The target is an HTH marR-type domain-containing protein from Actinomycetes, possibly just one domain of it.

Target sequence: MDLVHGLRALVVELDLLGAGFAEKHRMHSTDVRALIVLLDAARAGRTATPSWLRTQLGITSATATALVDRLELAGHVERQSVVGDRRKVALRVTDKAERLGTEFFGPLILRAATQLSELSDDDRATIRRYQSAMLAAIRSTAPGS

Starting binder: PLSESSKELLEFAQYTVKKTFPAMILSLLEEEEEEEDEDDEEARRRAARVRAMYEEMRKELEKIRSRLEARAQ

Computed backbone of the complex, before any changes:
């Protein structure tokens, strides 16, 4: 069995899905990636700054500024002053963006849950371990190691 | 009785459906405002797609519940 090819195919399909979202909403592919990262940060209760976002996406400072400007113009992100320090900027995901993300990903998430419902507790634990191991492996092969 | 993993999965699926439908309705209303020249047939088609997606999600949730219950002793 070639599970590695299965993983690559899955990555390609998720990328194509994101590209479809980008086209539907007239966004750049990088903008969609940024929104996903910001939505995940919001769910985790993490304060997102432009510097943090730049690091997460591996993009230049100029590219990050242009990206945040586009997201703000589209009504997906707001720049906010950090309490007690007007020179620091935090990025807040708007209700509009949260609704779009929920509408788009909700059906996919539910279908993914359907697949997991066919699996035993042990199988689900094995998948979790594999996912964690692959994330660590990918991060350890990042440029600049 | 459901295992802890299955309980979490069912609760997550139920929550996903509960959040997604209102998000679809609000998105539909916002698209109406952004599409000033949209005619009634276009609006009806968009609403029908939202309804169909909700029905599909409801069927998926029932499938999840049924499978998890079948695995329980």
């Amino acid at each position: 069995m070639d599970l590695v090819h299965g993983l690559r195919a899955l990555v390609v399909e998720l990328d194509l899905l994101g590209a479809g979202f980008a086209e539907k909403h007239r966004m750049h592919s990088t903008d969609v990636r940024a929104l996903i990262v910001l939505l995940d940060a919001a769910r985790a209760g993490r304060t997102a700054t432009p510097s943090w976002l730049r690091t997460q996406l591996g993009i230049t400072s100029a590219t990050a500024t242009a990206l945040v400007d586009r997201l703000e113009l589209a009504g997906h992100v707001e720049r906010q002053s950090v309490v007690g320090d007007r020179r620091k900027v935090a990025l807040r995901v708007t209700d509009k963006a949260e609704r779009l993300g929920t509408e788009f990903f909700g059906p996919l998430i539910l279908r993914a849950a359907t697949q997991l419902s066919e699996l035993s507790d042990d199988d689900r634990a094995t998948i979790r371990r594999y996912q964690s191991a692959m994330l660590a492996a990918i991060r350890s092969t990042a440029p600049g190691s | 009785p459901l295992s802890e993993s299955s309980k979490e999965l069912l609760e997550f699926a139920q929550y996903t459906v509960k959040k997604t439908f209102p998000a679809m309705i609000l998105s539909l209303l916002e698209e109406e405002e952004e599409e000033e020249d949209e005619d009634d047939e276009e609006a009806r088609r968009r609403a029908a797609r939202v309804r169909a997606m909700y029905e599909e999600m409801r069927k998926e949730l029932e499938k999840i519940r049924s499978r998890l219950e079948a695995r329980a002793q």

All structures and binding outcomes here are computational predictions, not experimental measurements.

The first candidate changes the binder's first helix: S to K at position 5 and A to W at position 13. S5 hydrogen-bonds to target R124, while A13 grazes target L110 and A113. Candidate versus the working design, for now the starting binder: a large predicted advantage to the working design. No reliable complex emerges. Lysine may be repelled by R124, or tryptophan may be too bulky.

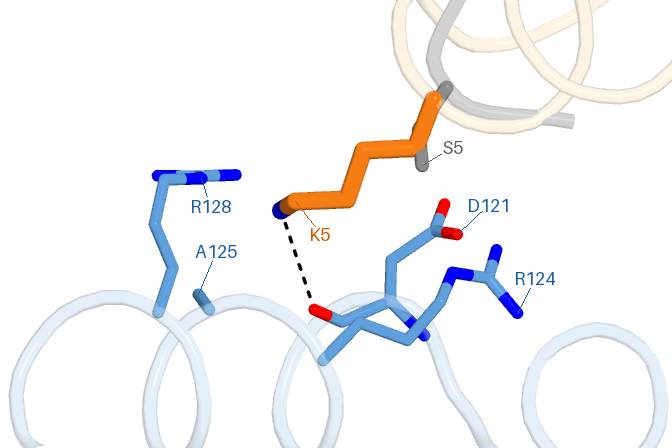
S to K at position 5 near target D121, R124 and R128, with the old side chain gray, the new one orange and target residues blue. Here and below, any dashes link polar atoms that lie close in one sampled model; a bond that most other predictions lack is treated as absent in the text.

Next come S to T at position 5, S to Y at position 27 and E to R at position 56. The serines hydrogen-bond to target R124 and E103, respectively, and E56, in the second helix, forms a salt bridge with target R111. This is probably a worse binder. T5 rests against target D121 and R124, but Y27 and R56 find no lasting partner. The lost polar pairings may together explain the drop.

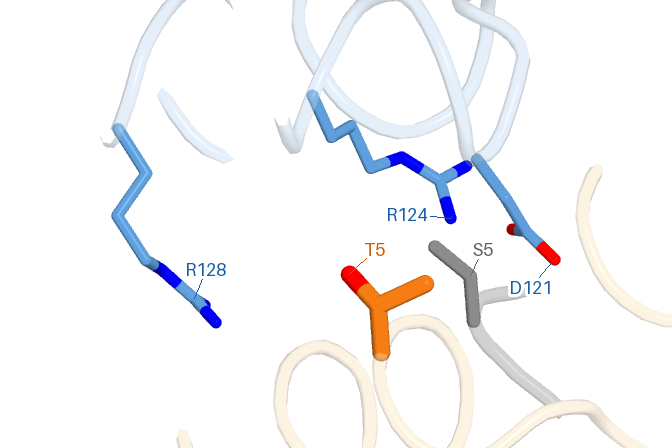
S to T at position 5, with target D121, R124 and R128.

In the second helix, a candidate makes M to Y at position 53 and E to K at position 60. M53 brushes target P107, and E60 lies against target L110 and hydrogen-bonds to T114. The predicted binding outcome is a loss. Y53 settles against P107, but K60 gives up the hydrogen bond and brings positive charge near target R111, a plausible source of repulsion.

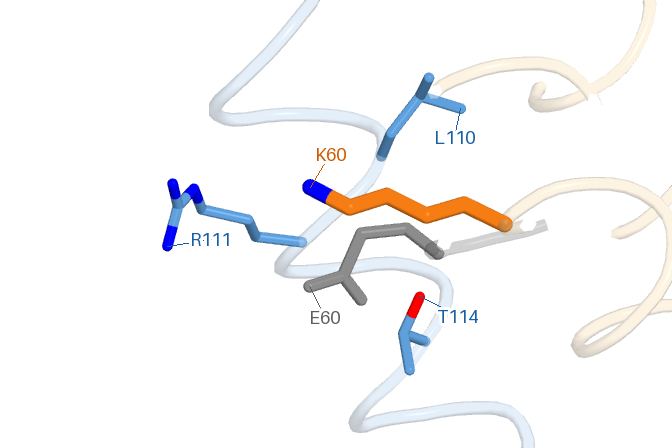
E to K at position 60, with target L110, R111 and T114.

Another pairs S to I at position 3 with K to R at position 19. S3, in the opening loop, hydrogen-bonds to target D121, and K19, in the first helix, just reaches target T102. The expected effect on affinity is strongly detrimental, and the complex cannot be modelled convincingly. Arginine preserves the charge, whereas isoleucine cannot make serine's hydrogen bond, so suspicion leans toward position 3.

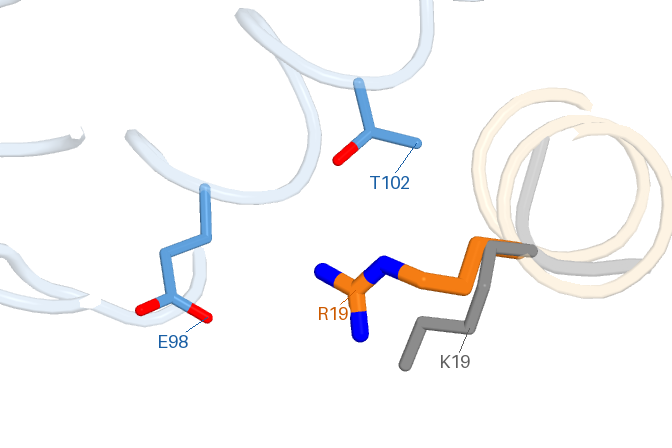
K to R at position 19, with target E98 and T102.

Late in the second helix come I to L at position 64 and R to H at position 71. I64 nestles against target L110, A113, T114 and S117. R71 hydrogen-bonds to the backbone of target E118 and lies along L119 and S120. Compared with the working design, this binder shows a predicted loss of affinity. L64 retains only A113, and the shorter H71 skims S117 and E118. Leucine branches farther from the backbone than isoleucine and may fit this surface less well.

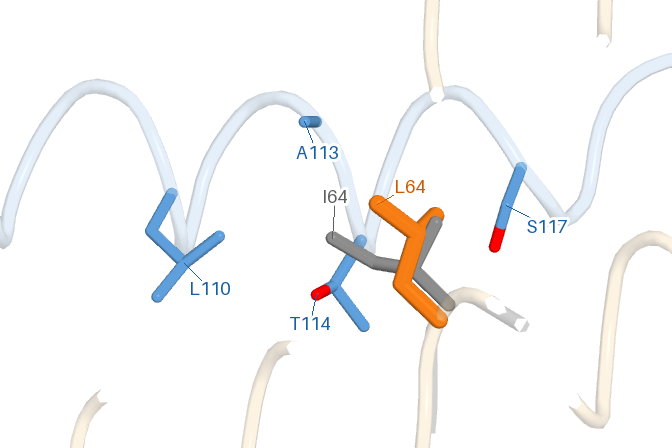
I to L at position 64, with target L110, A113, T114 and S117.

The next candidate combines S to D at position 5, K to R at position 19 and E to D at position 56. The original residues hydrogen-bond to target R124, graze T102 and pair with R111, respectively. Against the working design, the prediction is a tie. D5 forms salt bridges with target R124 and R128 but sits near the like-charged D121. R19 pairs with target E98, while D56 loses R111. Gains and losses may cancel, and the tolerance of R19 here further implicates position 3 in the earlier collapse.

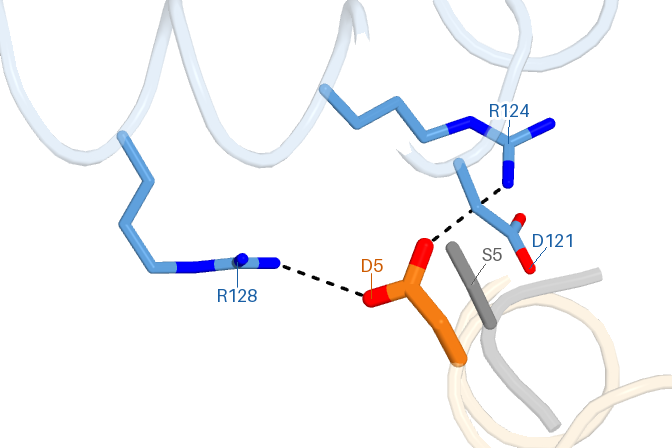
S to D at position 5, with target D121, R124 and R128.

At the end of the first helix come E to Y at position 30 and E to G at position 34. E30 forms a salt bridge with target R99, and E34 has no regular partner. The result is probably a weaker binder. Neither new residue holds on to the target. The missing salt bridge could matter, as could glycine's tendency to loosen a helix.

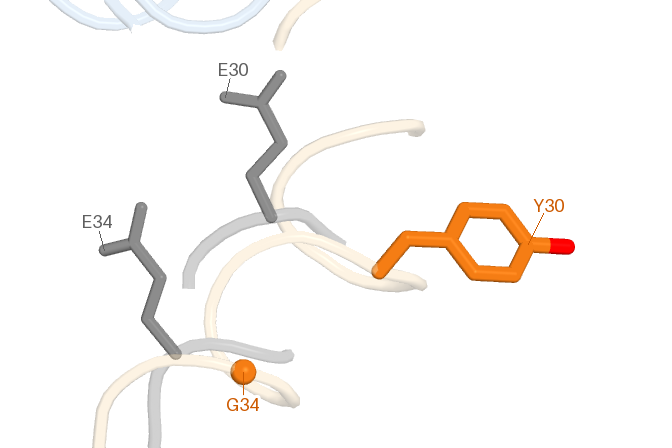
E to Y at position 30 and E to G at position 34, with the old binder overlaid on the new pose and no target residue near enough to draw.

A further candidate carries T to L at position 16, K to E at position 19 and R to A at position 44. T16, midway along the first helix, sits against target G106 and I109. K19 brushes target T102, and R44, in the second helix, makes no persistent contact. For binding, the computed outcome is a loss. L16 meets target L110, E19 and A44 engage nothing, and binder A23 and L26 leave target R99. A negative charge at 19 may be unwelcome near target E98, though the substitutions cannot be judged separately.

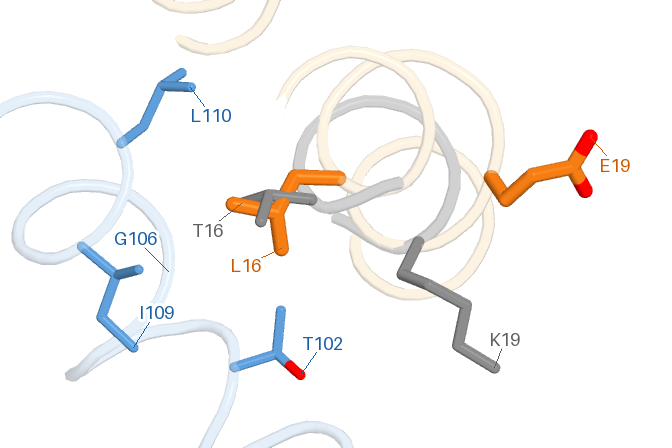
T to L at position 16 and K to E at position 19, with target T102, G106, I109 and L110.

Then come S to D at position 6 and R to K at position 46. S6, early in the first helix, hydrogen-bonds to target R124, while R46 has no stable target contact. No effect on affinity is expected. D6 forms a salt bridge with R124 but approaches target D121, so attraction and repulsion may balance. K46 remains unengaged.

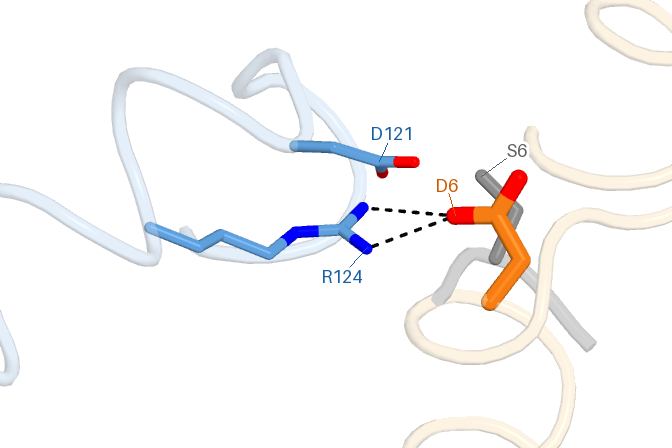
S to D at position 6, with target D121 and R124.

Back in the second helix, the substitutions are I to V at position 64 and L to D at position 68. I64 covers the target patch of L110, A113, T114 and S117, and L68 leans on S117. Relative to the working design, this binder shows a large predicted loss of affinity, with no dependable pose. Shrinking one hydrophobic side chain and charging its neighbor probably undermines their shared packing.

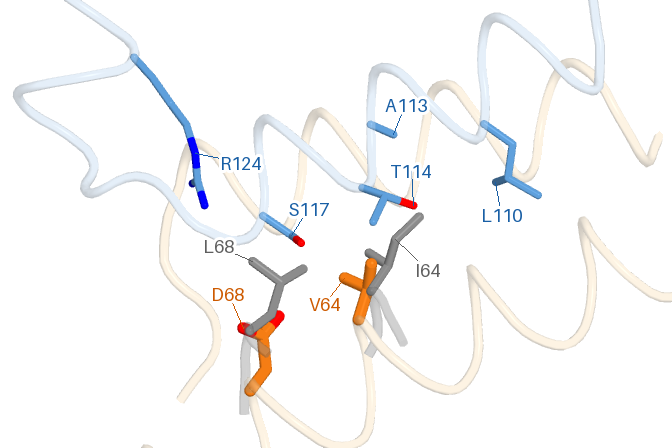
I to V at position 64 and L to D at position 68, overlaid on the earlier design's pose, with target L110, A113, T114, S117 and R124.

The following candidate has S to R at position 3, L to Y at position 9 and M to W at position 57. S3 hydrogen-bonds to target D121. L9, in the first helix, fits against target A113, L116 and S117, and M57, in the second, against P107 and L110. The predicted advantage goes heavily to the working design. The candidate has no trustworthy placement, perhaps because bulky rings crowd closely fitted surfaces or because S3's hydrogen bond is gone.

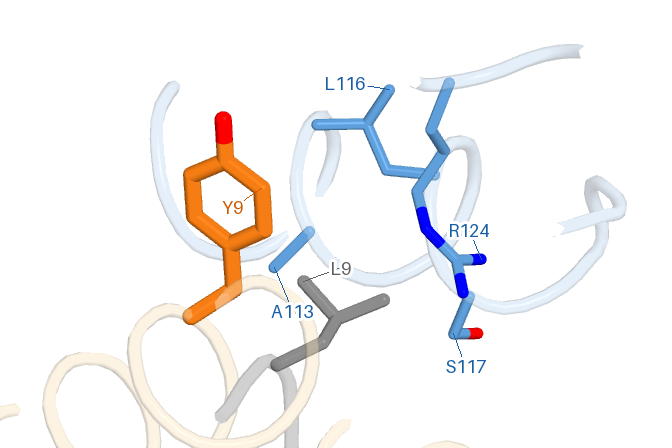
L to Y at position 9, with target A113, L116, S117 and R124.

In the first helix, F to Y at position 12 accompanies A to D at position 23. F12 contacts target I109, and A23 contacts R99 and T102. This is probably a neutral change. Y12 keeps I109 and reaches target R43, suggesting room for its hydroxyl. D23 only grazes R99. Binder E30 loses its salt bridge to R99 while K19 gains one to target E98, so the E30 pairing appears dispensable here.

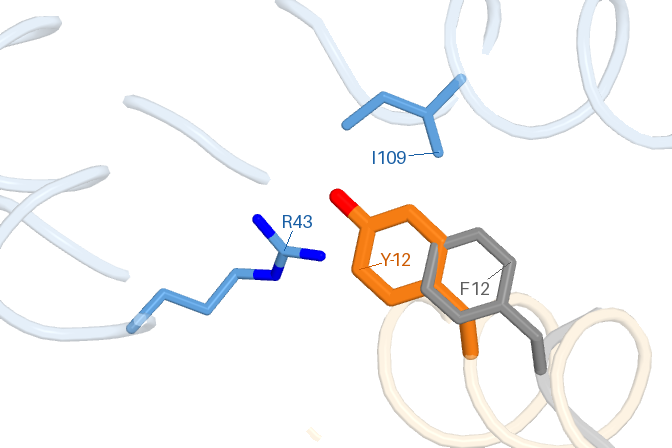
F to Y at position 12, with target R43 and I109.

Next are S to R at position 27, E to Q at position 56 and L to D at position 68. The old residues hydrogen-bond to target E103, pair with R111 and rest on S117, respectively. The modelled binding outcome is a severe loss, without a credible complex. An earlier candidate tolerated losing the R111 pairing, whereas D68 has now accompanied two collapses. Charge at that packing position is a reasonable suspect, though R27 may contribute.

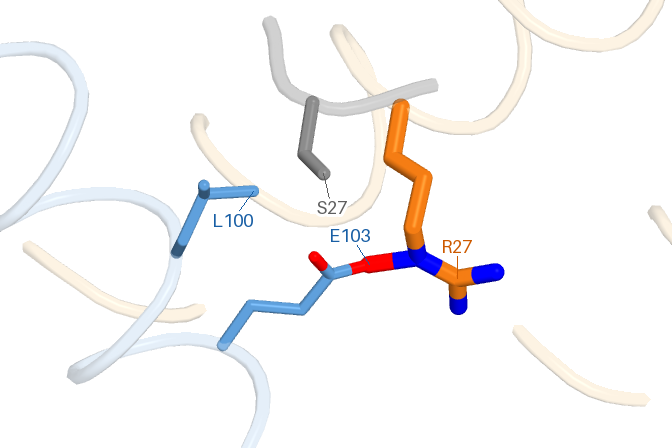
S to R at position 27, with target L100 and E103.

Another candidate brings E to D at position 30, E to Q at position 34 and I to Y at position 64. E30 pairs with target R99, E34 has no partner, and I64 occupies the patch around target A113. The predicted effect on affinity is highly detrimental, and no pose is convincing. The first two changes are chemically mild, which points toward tyrosine fitting poorly in isoleucine's place.

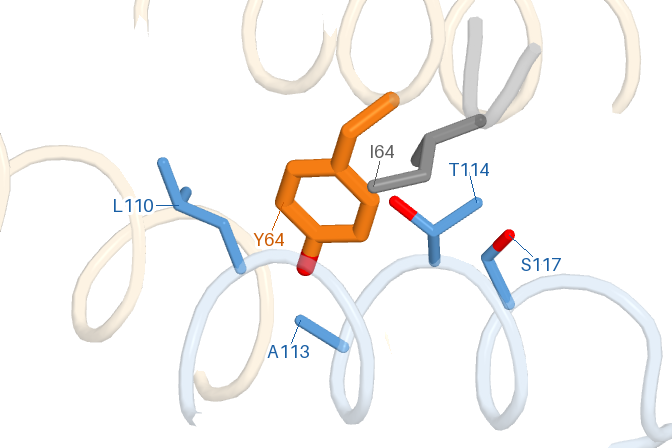
I to Y at position 64, with target L110, A113, T114 and S117.

Two first-helix substitutions follow, L to E at position 9 and T to N at position 20. L9 lies against target A113, L116 and S117, and T20 against G106. Compared with the working design, this binder is expected to lose a great deal of affinity. Its placement is unresolved. Burying glutamate on a largely nonpolar patch would be costly, although asparagine, a poor helix former, may share the blame.

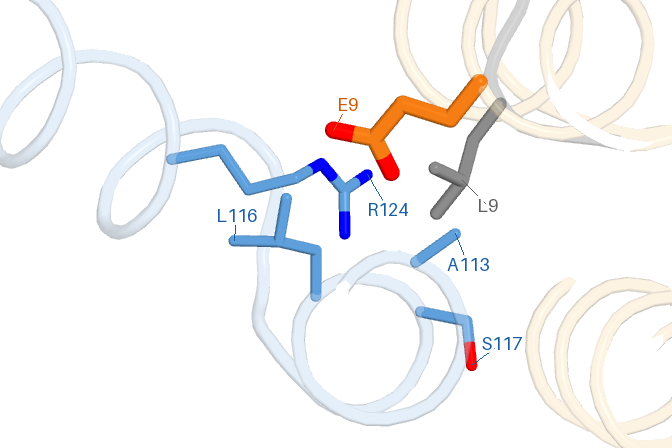
L to E at position 9, with target A113, L116, S117 and R124.

Now L to W at position 9 joins S to H at position 27, replacing the residue seated on target A113, L116 and S117 and the one hydrogen-bonded to E103. The comparison gives the working design a wide predicted advantage, and again no reliable complex forms. Tryptophan is hydrophobic, so if position 9 is responsible, size and shape probably matter along with polarity.

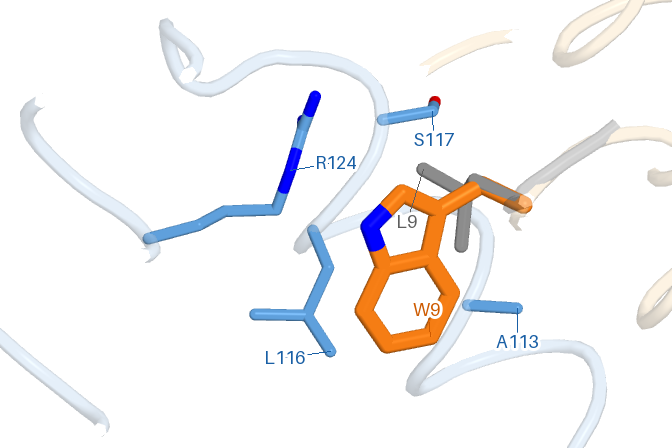
L to W at position 9, with target A113, L116, S117 and R124.

The next candidate makes L to A at position 26 and R to V at position 67. L26, in the first helix, leans on target R99. R67, in the second, lies along target E118 and forms a salt bridge with it. This is probably a better binder, and it becomes the working design with both substitutions. A26 hardly reaches R99, while V67 sits against target S117 and E118. Elsewhere, binder E8 pairs with target R128 and T16 shifts from I109 to L110. Compact packing may be worth more than an exposed salt bridge, but neither substitution can be credited alone.

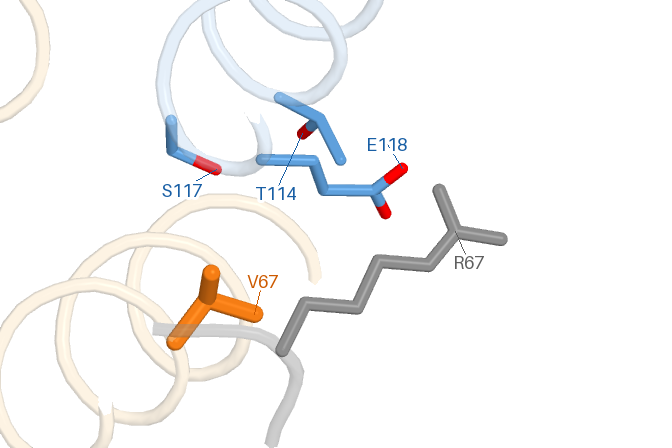
R to V at position 67, with target T114, S117 and E118.

On this background come S to Q at position 3, F to M at position 12 and A to I at position 13. S3 hydrogen-bonds to target D121, F12 contacts I109, and A13 brushes L110. Measured against the new working design in the prediction, the binding outcome is a large loss. With no dependable pose, the cause is uncertain. Losing the aromatic ring could hurt, and larger residues at 3 and 13 have accompanied collapse before.

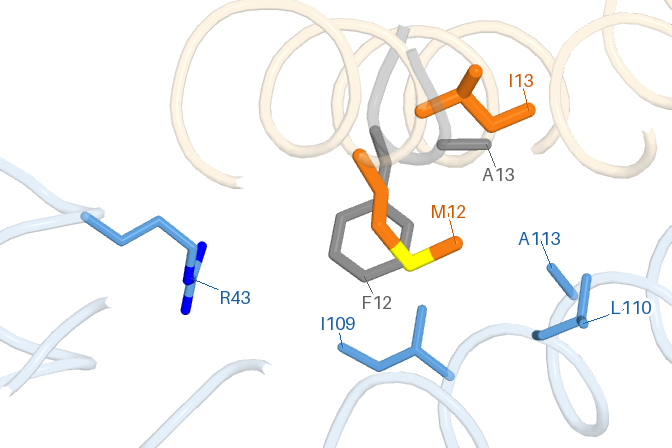
F to M at position 12 and A to I at position 13, with target R43, I109, L110 and A113.

A candidate then combines T to L at position 16, P to A at position 22 and E to N at position 35. T16 currently touches target L110. Neither P22, in the first helix, nor E35, in the connecting loop, keeps a target contact. The expected effect on affinity is beneficial, and all three substitutions enter the working design. L16 spans target G106, I109 and L110, while A22 and N35 stay unengaged. Leucine suits this nonpolar surface, and removing proline may steady the helix. Because L16 also appeared in a losing candidate, any benefit from it seems to depend on the accompanying changes.

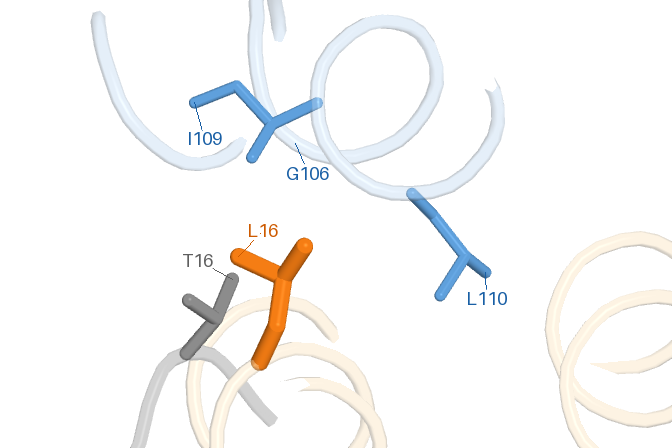
T to L at position 16, with target G106, I109 and L110.

This is the best design overall, with a confidently modelled interface and far better predicted binding than the start. It carries L16, A22, A26, N35 and V67.

Final binder: PLSESSKELLEFAQYLVKKTFAAMIASLLEEEEENEDEDDEEARRRAARVRAMYEEMRKELEKIRSVLEARAQ

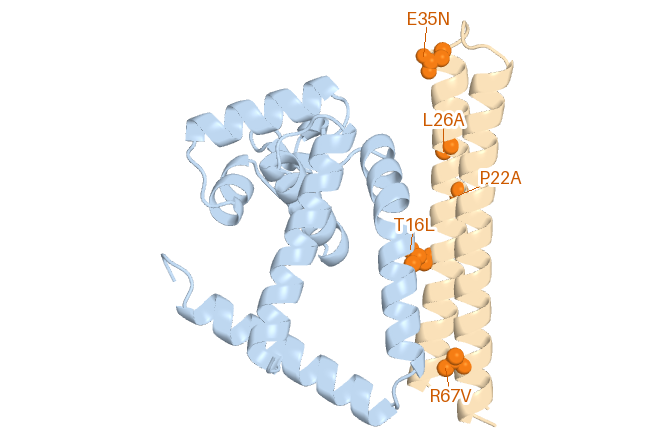
The whole final complex, with the target pale blue, the binder pale orange and side chains that differ from the start as orange spheres.

The predictions favor two binder helices laid along the target's helical surface from E98 to R124, with closely fitted hydrophobic residues at the center. Binder L9 covers target A113, L116 and S117. An aromatic residue at 12 meets I109, and L16, V17 and M57 gather around L110. I64, V67 and L68 continue the packing toward S117 and E118. Every candidate replacing L9 or I64 fares worse, though always with other substitutions present.

Around that core, the predictions favor polar residues matched to the target's charges: S3 by D121, serine or aspartate at 5 and 6 by R124, lysine or arginine at 19 by E98, and E60 by T114. Individual salt bridges at the edges appear negotiable. The changes to be wary of are larger residues at 3 and 13, bulky rings at 9 and 64, negative charge at 9, 19 or 68, and positive charge at 5 or 60, close to the target's arginines.